# Side-chain swaps in an antibody Fv against THEM4

The surface that this antibody Fv covers on acyl-coenzyme A thioesterase THEM4 runs from a helix near the N-terminus across neighbouring strands and loops. It mixes acidic side chains with hydrophobic patches and a few basic residues.

Target: MENALDAMLARGEHTFWNYLGCEYISGDQNEVKIELDAQEHHTNSLGIIHGGVLTSLMDQAMGMVATARKNLDSCVTTNLNVHFMSPMKQGRLFVSAIILHEAGRSLTSQARIHDSEGNLGCMATGSFRVIQRKS

Starting Fv: VH: EVQLVQSGAEVKKPGESLKISCKGSGYSLTFYYVGWVRQMPGKGLEWMGDIYLSRGSTYYSEKFKVQVTISADKSISTAYLQWSSLKASDTAMYYCARTDTRAGRAFAYWGQGTLVTVSS VL: DIVMTQTPLSLSVTPGQPASISCRSSQSLILFDGDNALHWYLQKPGQSPQLLIYEASNRFEGVPDRFSGSGSGTDFTLKISRVEAEDVGVYYCMQSLITKKTFGQGTKVEIK

Modelled complex:
């Protein structure tokens, strides 16, 4: 399972994901966990973590578990639905994503972000489509 | 297979600097933590700190935070532990260890250890 | 800092008999997803430590099935169903709840 996910991570070294500052913790075909040590530059003008940062983290984690599940080198996001339930502050963010349903080349997944005290701050559902790798 | 090979034993005098290394092989990517663990003669294991190789982010034990510097060169899969001024109390075995994404944050692979002896 | 306390600190076991080692943390090690951030290592005489159990109950690759881990929250147990001569050494628990890690004091296991 690590081949497709490892390839995705290697291609991401100079992308927005690495620029954002995320750390990959673990993953398999059922679940992916990533973390971000959120800094001041991740906050919005109200001093809480920018919704775009939280969305990006969940989209990435869900895309990663979709890639791991299908063992292919690419998936693309087709839909995201994000709920920002509590303000999240600067500090370590814990992101997890799981697969909820798969049919053919389509996957539905869920992601959540907790803070270091274990409080759930946001969650998302997402739809992903496997893009066939050219040989 | 994954292997961690540490630099050789060191004999130093108090006040001297030292940088020891931990080189990984058998896995070409950098998405893991390398930790440094001290074991004083006849004592247990003490976690000193971690580095996430890909980004160079460091996390220190409060005890060791001002005593050592952890760094890495991800292009050669190598982590370093460095003292600016050794003390006799730094005499110990130093292990590096790394995580494996299949085992969470556990130290799945360990180096052979580097014995550092600081003469008083 | 999270304090890890092991009991006993020393254990002498007749070959073929079971052994049990306890590890207690000063706070819950349950991650937000229900996993426990607690791991077990063995350091055999003259060797580097080796991973036995990760996340409380999962045997690492190549670890014999006579080793098992259990527990949740603050109380964890490592069991060896039948101790063999090669199992001699010092056993450590380690927590990895957030970014910092802490080892227990170690439990030395010897053969009678």
């Amino acid at each position: 399972m690590e081949n497709a996910l490892d390839a995705m991570l290697a291609r991401g070294e100079h992308t927005f994901w690495n620029y954002l500052g995320c750390e990959y913790i673990s993953g398999d075909q059922n679940e992916v966990k990533i973390e971000l040590d959120a800094q001041e530059h991740h906050t919005n003008s109200l001093g809480i973590i920018h919704g775009g940062v939280l969305t990006s983290l969940m989209d990435q984690a869900m895309g990663m578990v979709a890639t791991a599940r299908k063992n292919l080198d690419s998936c693309v996001t087709t839909n995201l639905n994000v709920h920002f339930m509590s303000p999240m502050k600067q500090g370590r963010l814990f992101v997890s994503a799981i697969i909820l349903h798969e049919a053919g080349r389509s996957l539905t997944s869920q992601a959540r972000i907790h803070d270091s005290e274990g409080n759930l701050g946001c969650m998302a559902t997402g739809s992903f489509r496997v893009i066939q790798r050219k040989s | 297979e994954v292997q961690l090979v540490q630099s050789g034993a060191e004999v130093k005098k108090p006040g001297e600097s030292l940088k020891i290394s931990c080189k990984g092989s058998g896995y070409s990517l950098t998405f893991y933590y390398v930790g440094w663990v001290r074991q004083m003669p006849g004592k247990g294991l003490e976690w000193m700190g971690d580095i996430y190789l890909s980004r160079g982010s460091t996390y220190y034990s409060e005890k060791f935070k001002v005593q050592v510097t952890i760094s890495a060169d991800k292009s050669i899969s190598t982590a370093y532990l460095q003292w600016s001024s050794l003390k006799a109390s730094d005499t110990a075995m130093y292990y590096c260890a790394r995580t494996d994404t299949r085992a969470g944050r556990a130290f799945a692979y360990w180096g052979q250890g580097t014995l550092v002896t600081v003469s008083s | 800092d999270i304090v890890m306390t092991q009991t006993p600190l020393s254990l002498s076991v007749t070959p073929g008999q079971p052994a049990s080692i306890s590890c207690r943390s000063s706070q819950s090690l349950i991650l937000f997803d229900g996993d426990n951030a607690l791991h077990w290592y063995l350091q055999k005489p003259g060797q580097s430590p080796q991973l036995l159990i990760y996340e409380a109950s999962n045997r690492f690759e190549g670890v014999p099935d006579r080793f098992s881990g259990s527990g949740s929250g603050t109380d964890f147990t490592l069991k060896i169903s039948r101790v063999e001569a090669e199992d001699v050494g010092v056993y450590y628990c380690m927590q990895s709840l957030i970014t910092k890690k802490t080892f227990g004091q170690g439990t030395k296991v010897e053969i009678k």

Binder residues are labelled heavy or light, and all others belong to the target. Numbering runs sequentially along each chain. Every structure and outcome here is a model's prediction, with no experiment behind it. Each variant is built on and compared with the current lead, initially the starting Fv.

## Light I98R

Light Ile98, in CDR-L3, only grazes Phe94 and Ser116. With arginine here, predicted binding is essentially unchanged, and the swap is not kept. The arginine hydrogen-bonds to the Ser116 backbone, perhaps gaining little over bonding with water.

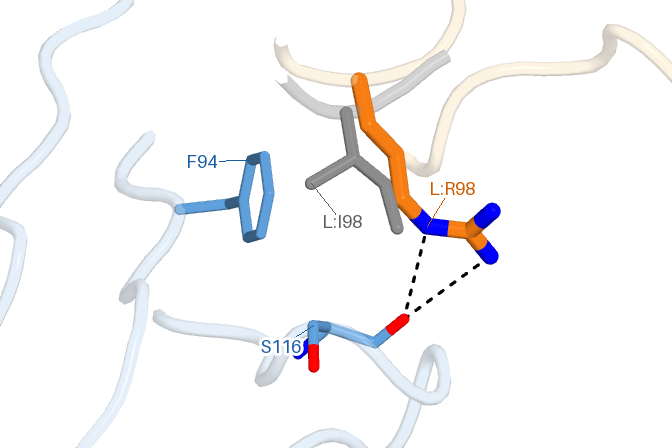
Light I98R beside Phe94 and Ser116, with the old side chain gray, the new one orange and target residues blue. Dashes in these pictures mark polar contacts in a single prediction; the text goes by what most predictions agree on, which may be fewer bonds.

## Heavy Y33V

Heavy Tyr33, in CDR-H1, hydrogen-bonds to Glu23 and Arg92 and rests against Glu23 and Ile25. The valine variant is far less likely to bind, by the model, and is dropped. It cannot be placed reliably on the target, probably because valine has neither tyrosine's reach nor its hydroxyl.

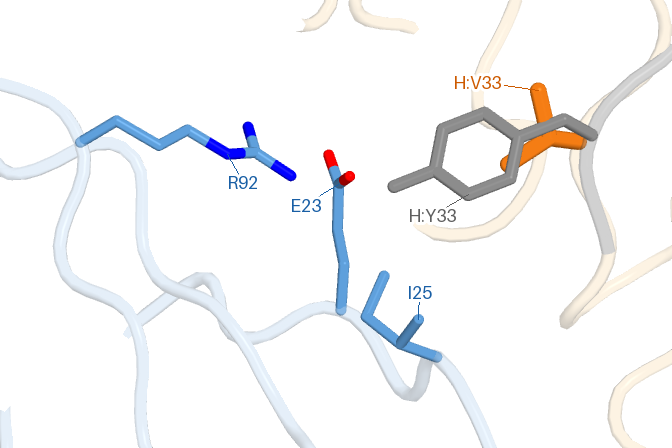
Heavy Y33V laid onto the earlier design's pose, with Glu23, Ile25 and Arg92.

## Light F32Y

Light Phe32, in CDR-L1, lies against Phe94, Ser96 and His114. Tyrosine greatly improves predicted binding, and this variant becomes the current lead. The ring still meets Phe94 and His114, while light Asp33 loses a close approach to the similarly charged Glu31. That may ease repulsion, but the contacts do not fully explain so large a gain.

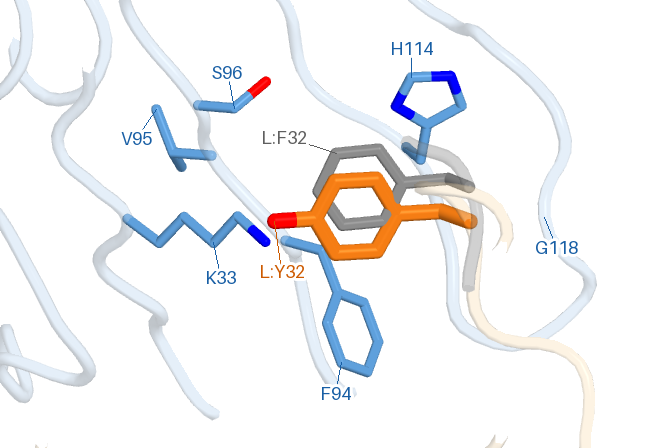
Light F32Y among Lys33, Phe94, Ser96 and His114.

## Heavy Y52R

Heavy Tyr52, in CDR-H2, presses against Glu23 and hydrogen-bonds to the Tyr24 backbone. Predicted binding is sharply reduced with arginine, so tyrosine stays. The model finds no dependable arrangement for the complex. Despite the acidic neighbour, a flexible cation apparently cannot replace the ring and its hydroxyl.

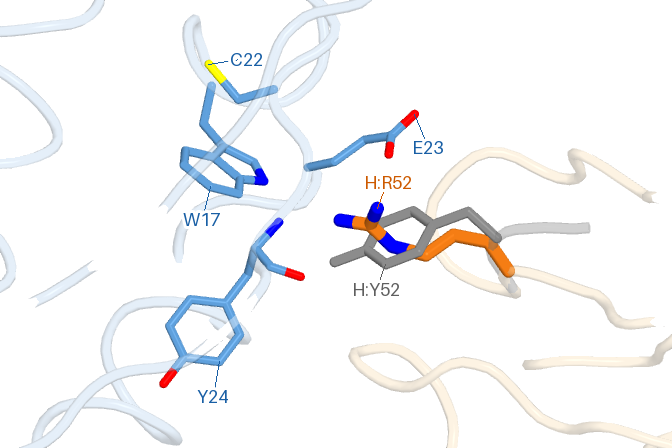
Heavy Y52R with Trp17, Cys22, Glu23 and Tyr24.

## Heavy R55Q

Heavy Arg55, also in CDR-H2, hydrogen-bonds to the Asn18 backbone and touches Gly21. By the model, the glutamine variant is more likely to bind, and it takes over as the current lead. Glutamine hydrogen-bonds to Asn18 and the Cys22 backbone, nestling against both residues and Gly21. The shorter, neutral amide seems to fit this loop more closely.

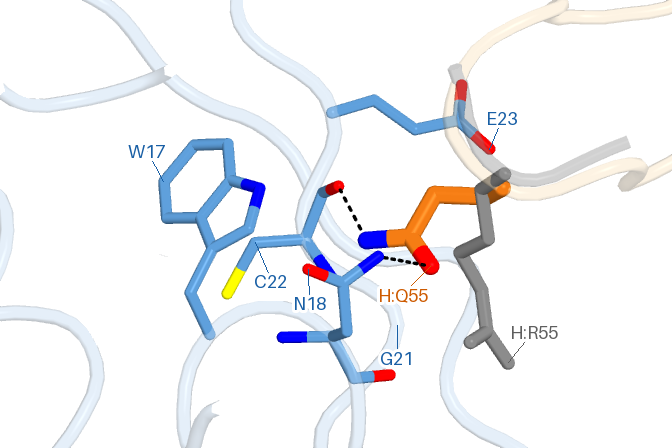
Heavy R55Q near Asn18, Gly21 and Cys22.

## Heavy T101S

Heavy Thr101, in CDR-H3, sits against Tyr24 and Ile25. Serine leaves predicted binding about level, so the current lead stands. Serine only brushes Tyr24, Ile25 and Ser26, but heavy Phe31 gains contact with Tyr24, possibly offsetting the lost methyl group.

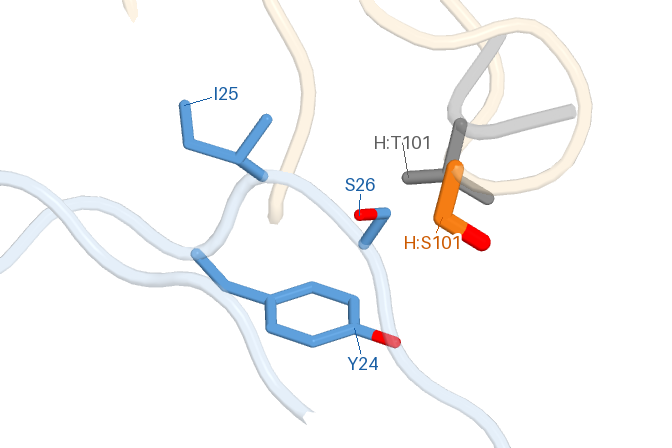
Heavy T101S alongside Tyr24, Ile25 and Ser26.

## Heavy F31M

In the current lead, heavy Phe31 of CDR-H1 leans on Leu9 in the target helix. The methionine variant is about as likely to bind, by the model, and is set aside. Methionine reaches Leu9 and Tyr24, and heavy Leu29 picks up Ala10. In this setting, either hydrophobic side chain appears adequate.

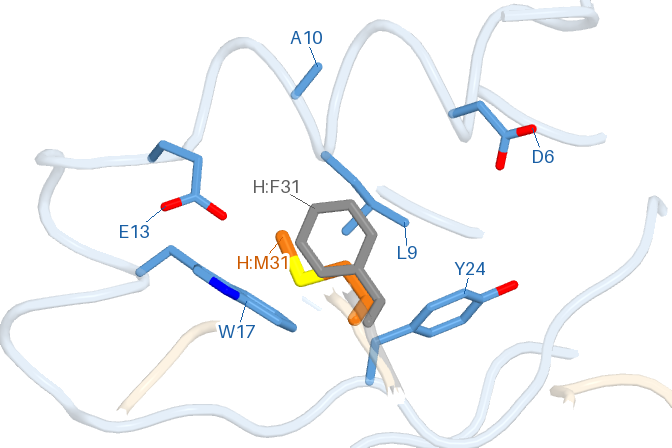
Heavy F31M with Asp6, Leu9, Ala10 and Tyr24.

## Heavy Y27E

Heavy Tyr27, in CDR-H1, makes only glancing contact with Asp6. Glutamate makes no real difference to predicted binding and is not adopted. It has no lasting target contact, which suggests a peripheral position.

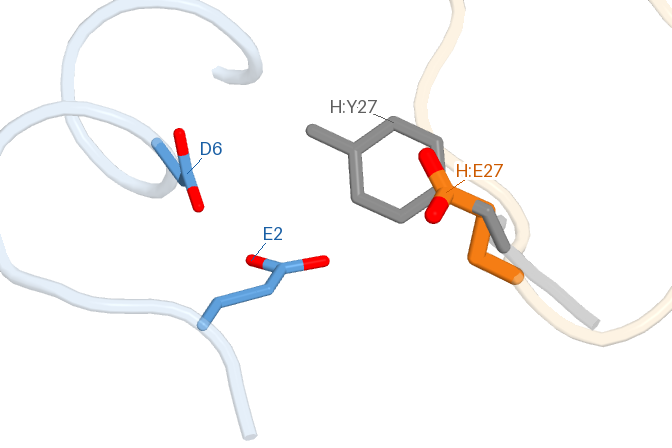
Heavy Y27E with Glu2 and Asp6.

## Heavy T30S

Heavy Thr30, in the same loop, skims Glu13. Predicted binding holds steady with serine, and threonine is retained. Serine touches Glu13 just as lightly, so the methyl group probably contributes little.

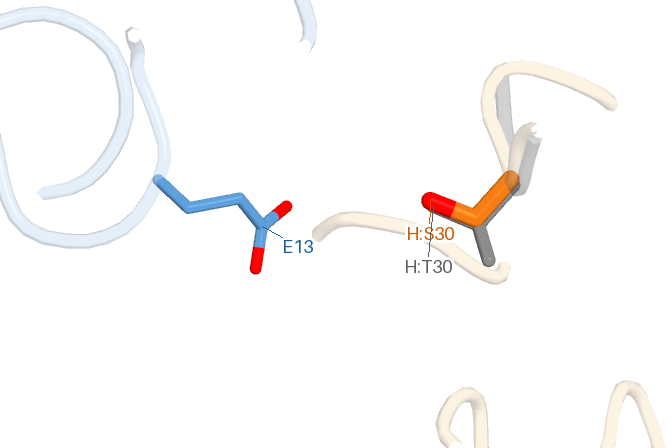
Heavy T30S beside Glu13.

## Heavy D100S and heavy T101S

In CDR-H3, heavy Asp100 has no persistent target contact, while heavy Thr101 lies on Tyr24 and Ile25. Swapping both for serine improves predicted binding, and the pair joins the current lead.

Heavy Ser100 just reaches Glu2 and Ile25. Heavy Ser101 touches and hydrogen-bonds to Tyr24, and its backbone bonds to Glu2 and the Gly27 backbone. Heavy Phe31 now meets Asp6, and heavy Tyr32 contacts Glu2 and hydrogen-bonds to Asp6. In exchange, heavy Leu29 leaves Asp6 and heavy Gln55 leaves Asn18.

Removing a negative charge without adding bulk may let the loop settle nearer the acidic helix. Heavy T101S alone is neutral, so heavy D100S seems necessary, though it may depend on its partner.

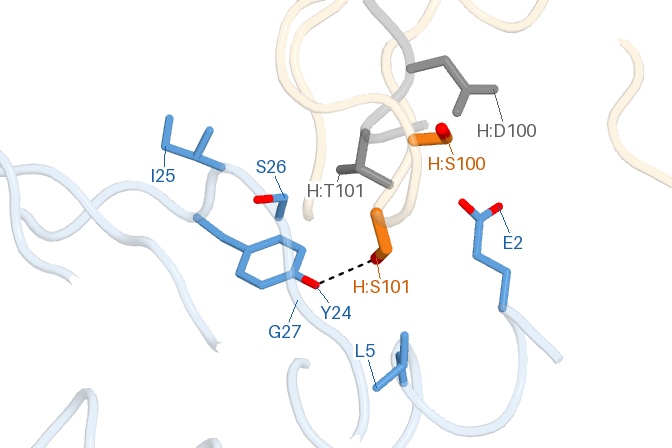
Heavy D100S and T101S among Glu2, Tyr24, Ile25 and Gly27.

## Light D33E

Light Asp33, in CDR-L1, forms a salt bridge with Lys33. Predicted binding is much the same with glutamate, so aspartate remains. The longer acid instead lies against Arg112, salt-bridges to it and hydrogen-bonds to His114. Among nearby shifts, light Tyr32 gives up His114 for Lys33 and Glu35. Trading one basic partner for another seems to be an even exchange.

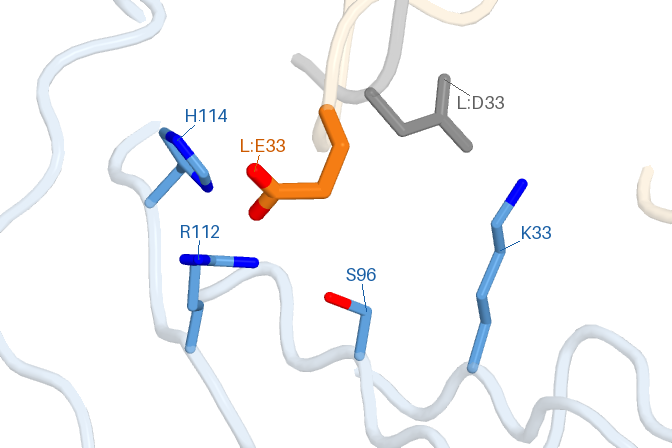
Light D33E with Lys33, Ser96, Arg112 and His114.

## Heavy F31M revisited

Heavy Phe31 now spans Asp6, Leu9, Ala10 and Glu13. In this background methionine reduces predicted binding and is rejected. It contacts Leu5, Asp6, Leu9 and Tyr24. Hydrogen bonds shift nearby: heavy Gln55 regains Asn18 but loses the Trp17 backbone, and heavy Ser54 loses Glu13. With the ring more fully engaged, the previously neutral swap probably has more to disturb.

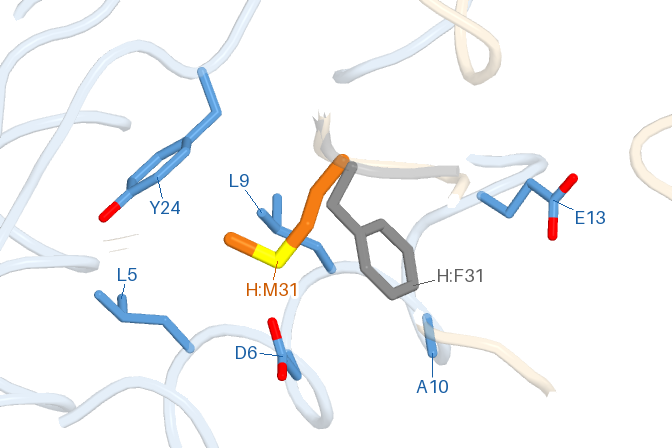
Heavy F31M among Leu5, Asp6, Leu9, Ala10, Glu13 and Tyr24.

## Heavy F31R

Arginine replaces the same ring, which covers Asp6, Leu9, Ala10 and Glu13. By the model, this variant is much less likely to bind, and phenylalanine stays. Arginine touches Asp6 and Leu9 and salt-bridges to Asp6, but no longer rests on Ala10 or Glu13. Heavy Tyr32 also loses Glu2, and heavy Ser54 and heavy Gln55 lose their bonds to Glu13 and Trp17. The ion pair probably cannot repay the cost of placing a charge on a partly hydrophobic patch.

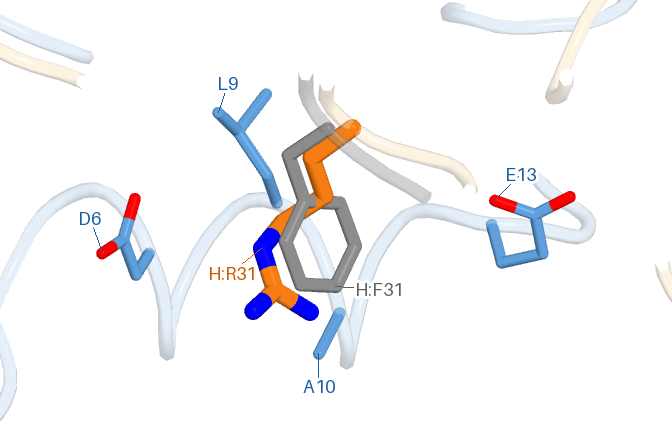
Heavy F31R beside Asp6, Leu9, Ala10 and Glu13.

## Heavy S100K

Heavy Ser100 makes faint contact with Glu2 and Ile25. Predicted binding falls steeply with lysine, which is not carried forward. The model cannot settle on a placement for this variant. Although Glu2 offers an opposite charge, there may be no room for such a long side chain.

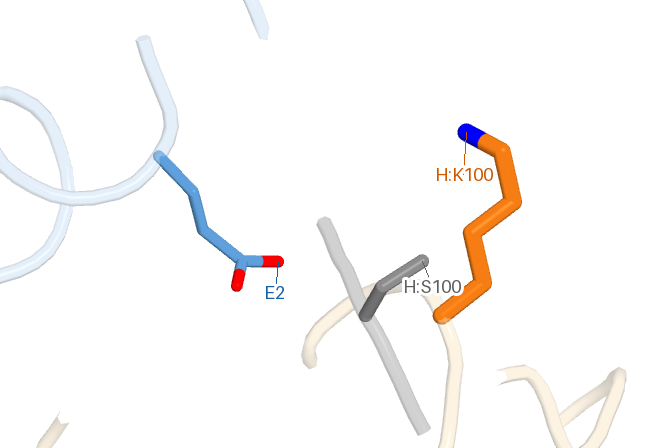
Heavy S100K laid onto the earlier design's pose, with Glu2.

## Heavy S57K

Heavy Ser57, in CDR-H2, hydrogen-bonds to Glu23. Lysine leaves predicted binding roughly where it is, and the current lead keeps serine. Lysine lies along Glu23, salt-bridges to it and hydrogen-bonds to the Gly21 backbone. Meanwhile heavy Tyr33 loses its bond to Arg92, heavy Tyr59 stops resting on Arg92, and heavy Gln55 releases the Trp17 backbone. Gains and losses appear to cancel.

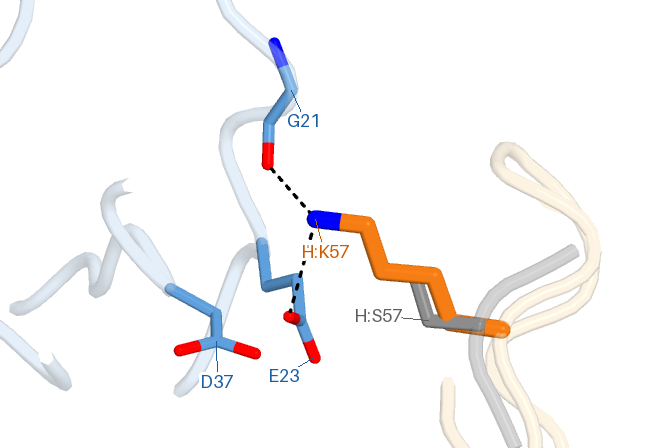
Heavy S57K near Gly21, Glu23 and Asp37.

## Heavy Y33L

Heavy Tyr33 still bonds to Glu23 and Arg92 while sitting on Glu23 and Ile25. Leucine makes the Fv less likely to bind, by the model, and is discarded. It keeps no stable hold on the target, and neighbours slip too: heavy Phe31 from Asp6, heavy Tyr52 from its seat on Tyr24, and heavy Ser54 from Glu13. As with valine, an aliphatic side chain seems unable to stand in for the hydroxyl-bearing ring.

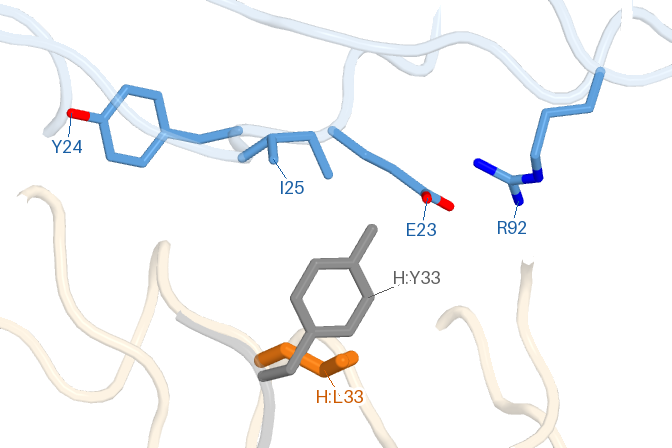
Heavy Y33L with Glu23, Tyr24, Ile25 and Arg92.

## The resulting Fv

The best design overall carries light F32Y with heavy R55Q, D100S and T101S. Its predicted binding is greatly improved over the starting Fv, and the model is confident of its interface.

Final Fv: VH: EVQLVQSGAEVKKPGESLKISCKGSGYSLTFYYVGWVRQMPGKGLEWMGDIYLSQGSTYYSEKFKVQVTISADKSISTAYLQWSSLKASDTAMYYCARTSSRAGRAFAYWGQGTLVTVSS VL: DIVMTQTPLSLSVTPGQPASISCRSSQSLILYDGDNALHWYLQKPGQSPQLLIYEASNRFEGVPDRFSGSGSGTDFTLKISRVEAEDVGVYYCMQSLITKKTFGQGTKVEIK

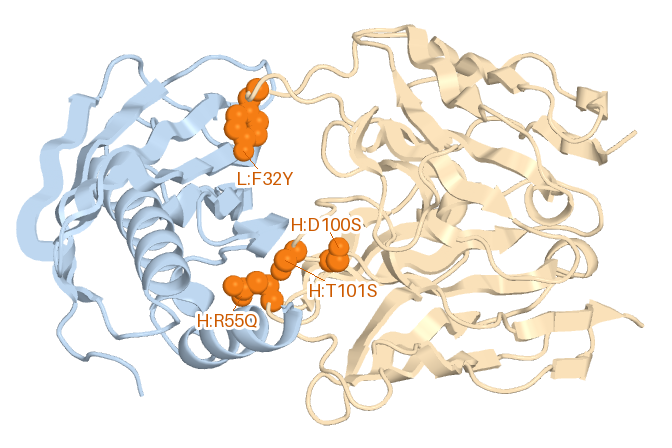
The whole final complex, with the target pale blue, the binder pale orange and side chains that differ from the start as orange spheres.

## What this target wants from a binder

The predictions favor a core of tyrosines around Glu23. Heavy Tyr33 and heavy Tyr59 each hydrogen-bond to both Glu23 and Arg92, while heavy Tyr52 holds the Tyr24 backbone. Around that core they favor phenylalanine at heavy 31 against the helix, glutamine at heavy 55 beside Gly21 and Cys22, and small, neutral serines together at heavy 100 and 101. On the light side, they prefer tyrosine at light 32 against Phe94 and His114, with either acid tolerated at light 33.

By the model, the swaps to avoid are aliphatic residues at heavy 33, methionine at heavy 31 once the serine pair is present, and long cations at heavy 31, 52 or 100. An acidic neighbour is not enough reason to add a positive charge: none of the arginine or lysine swaps tried improves predicted binding, even where a salt bridge forms.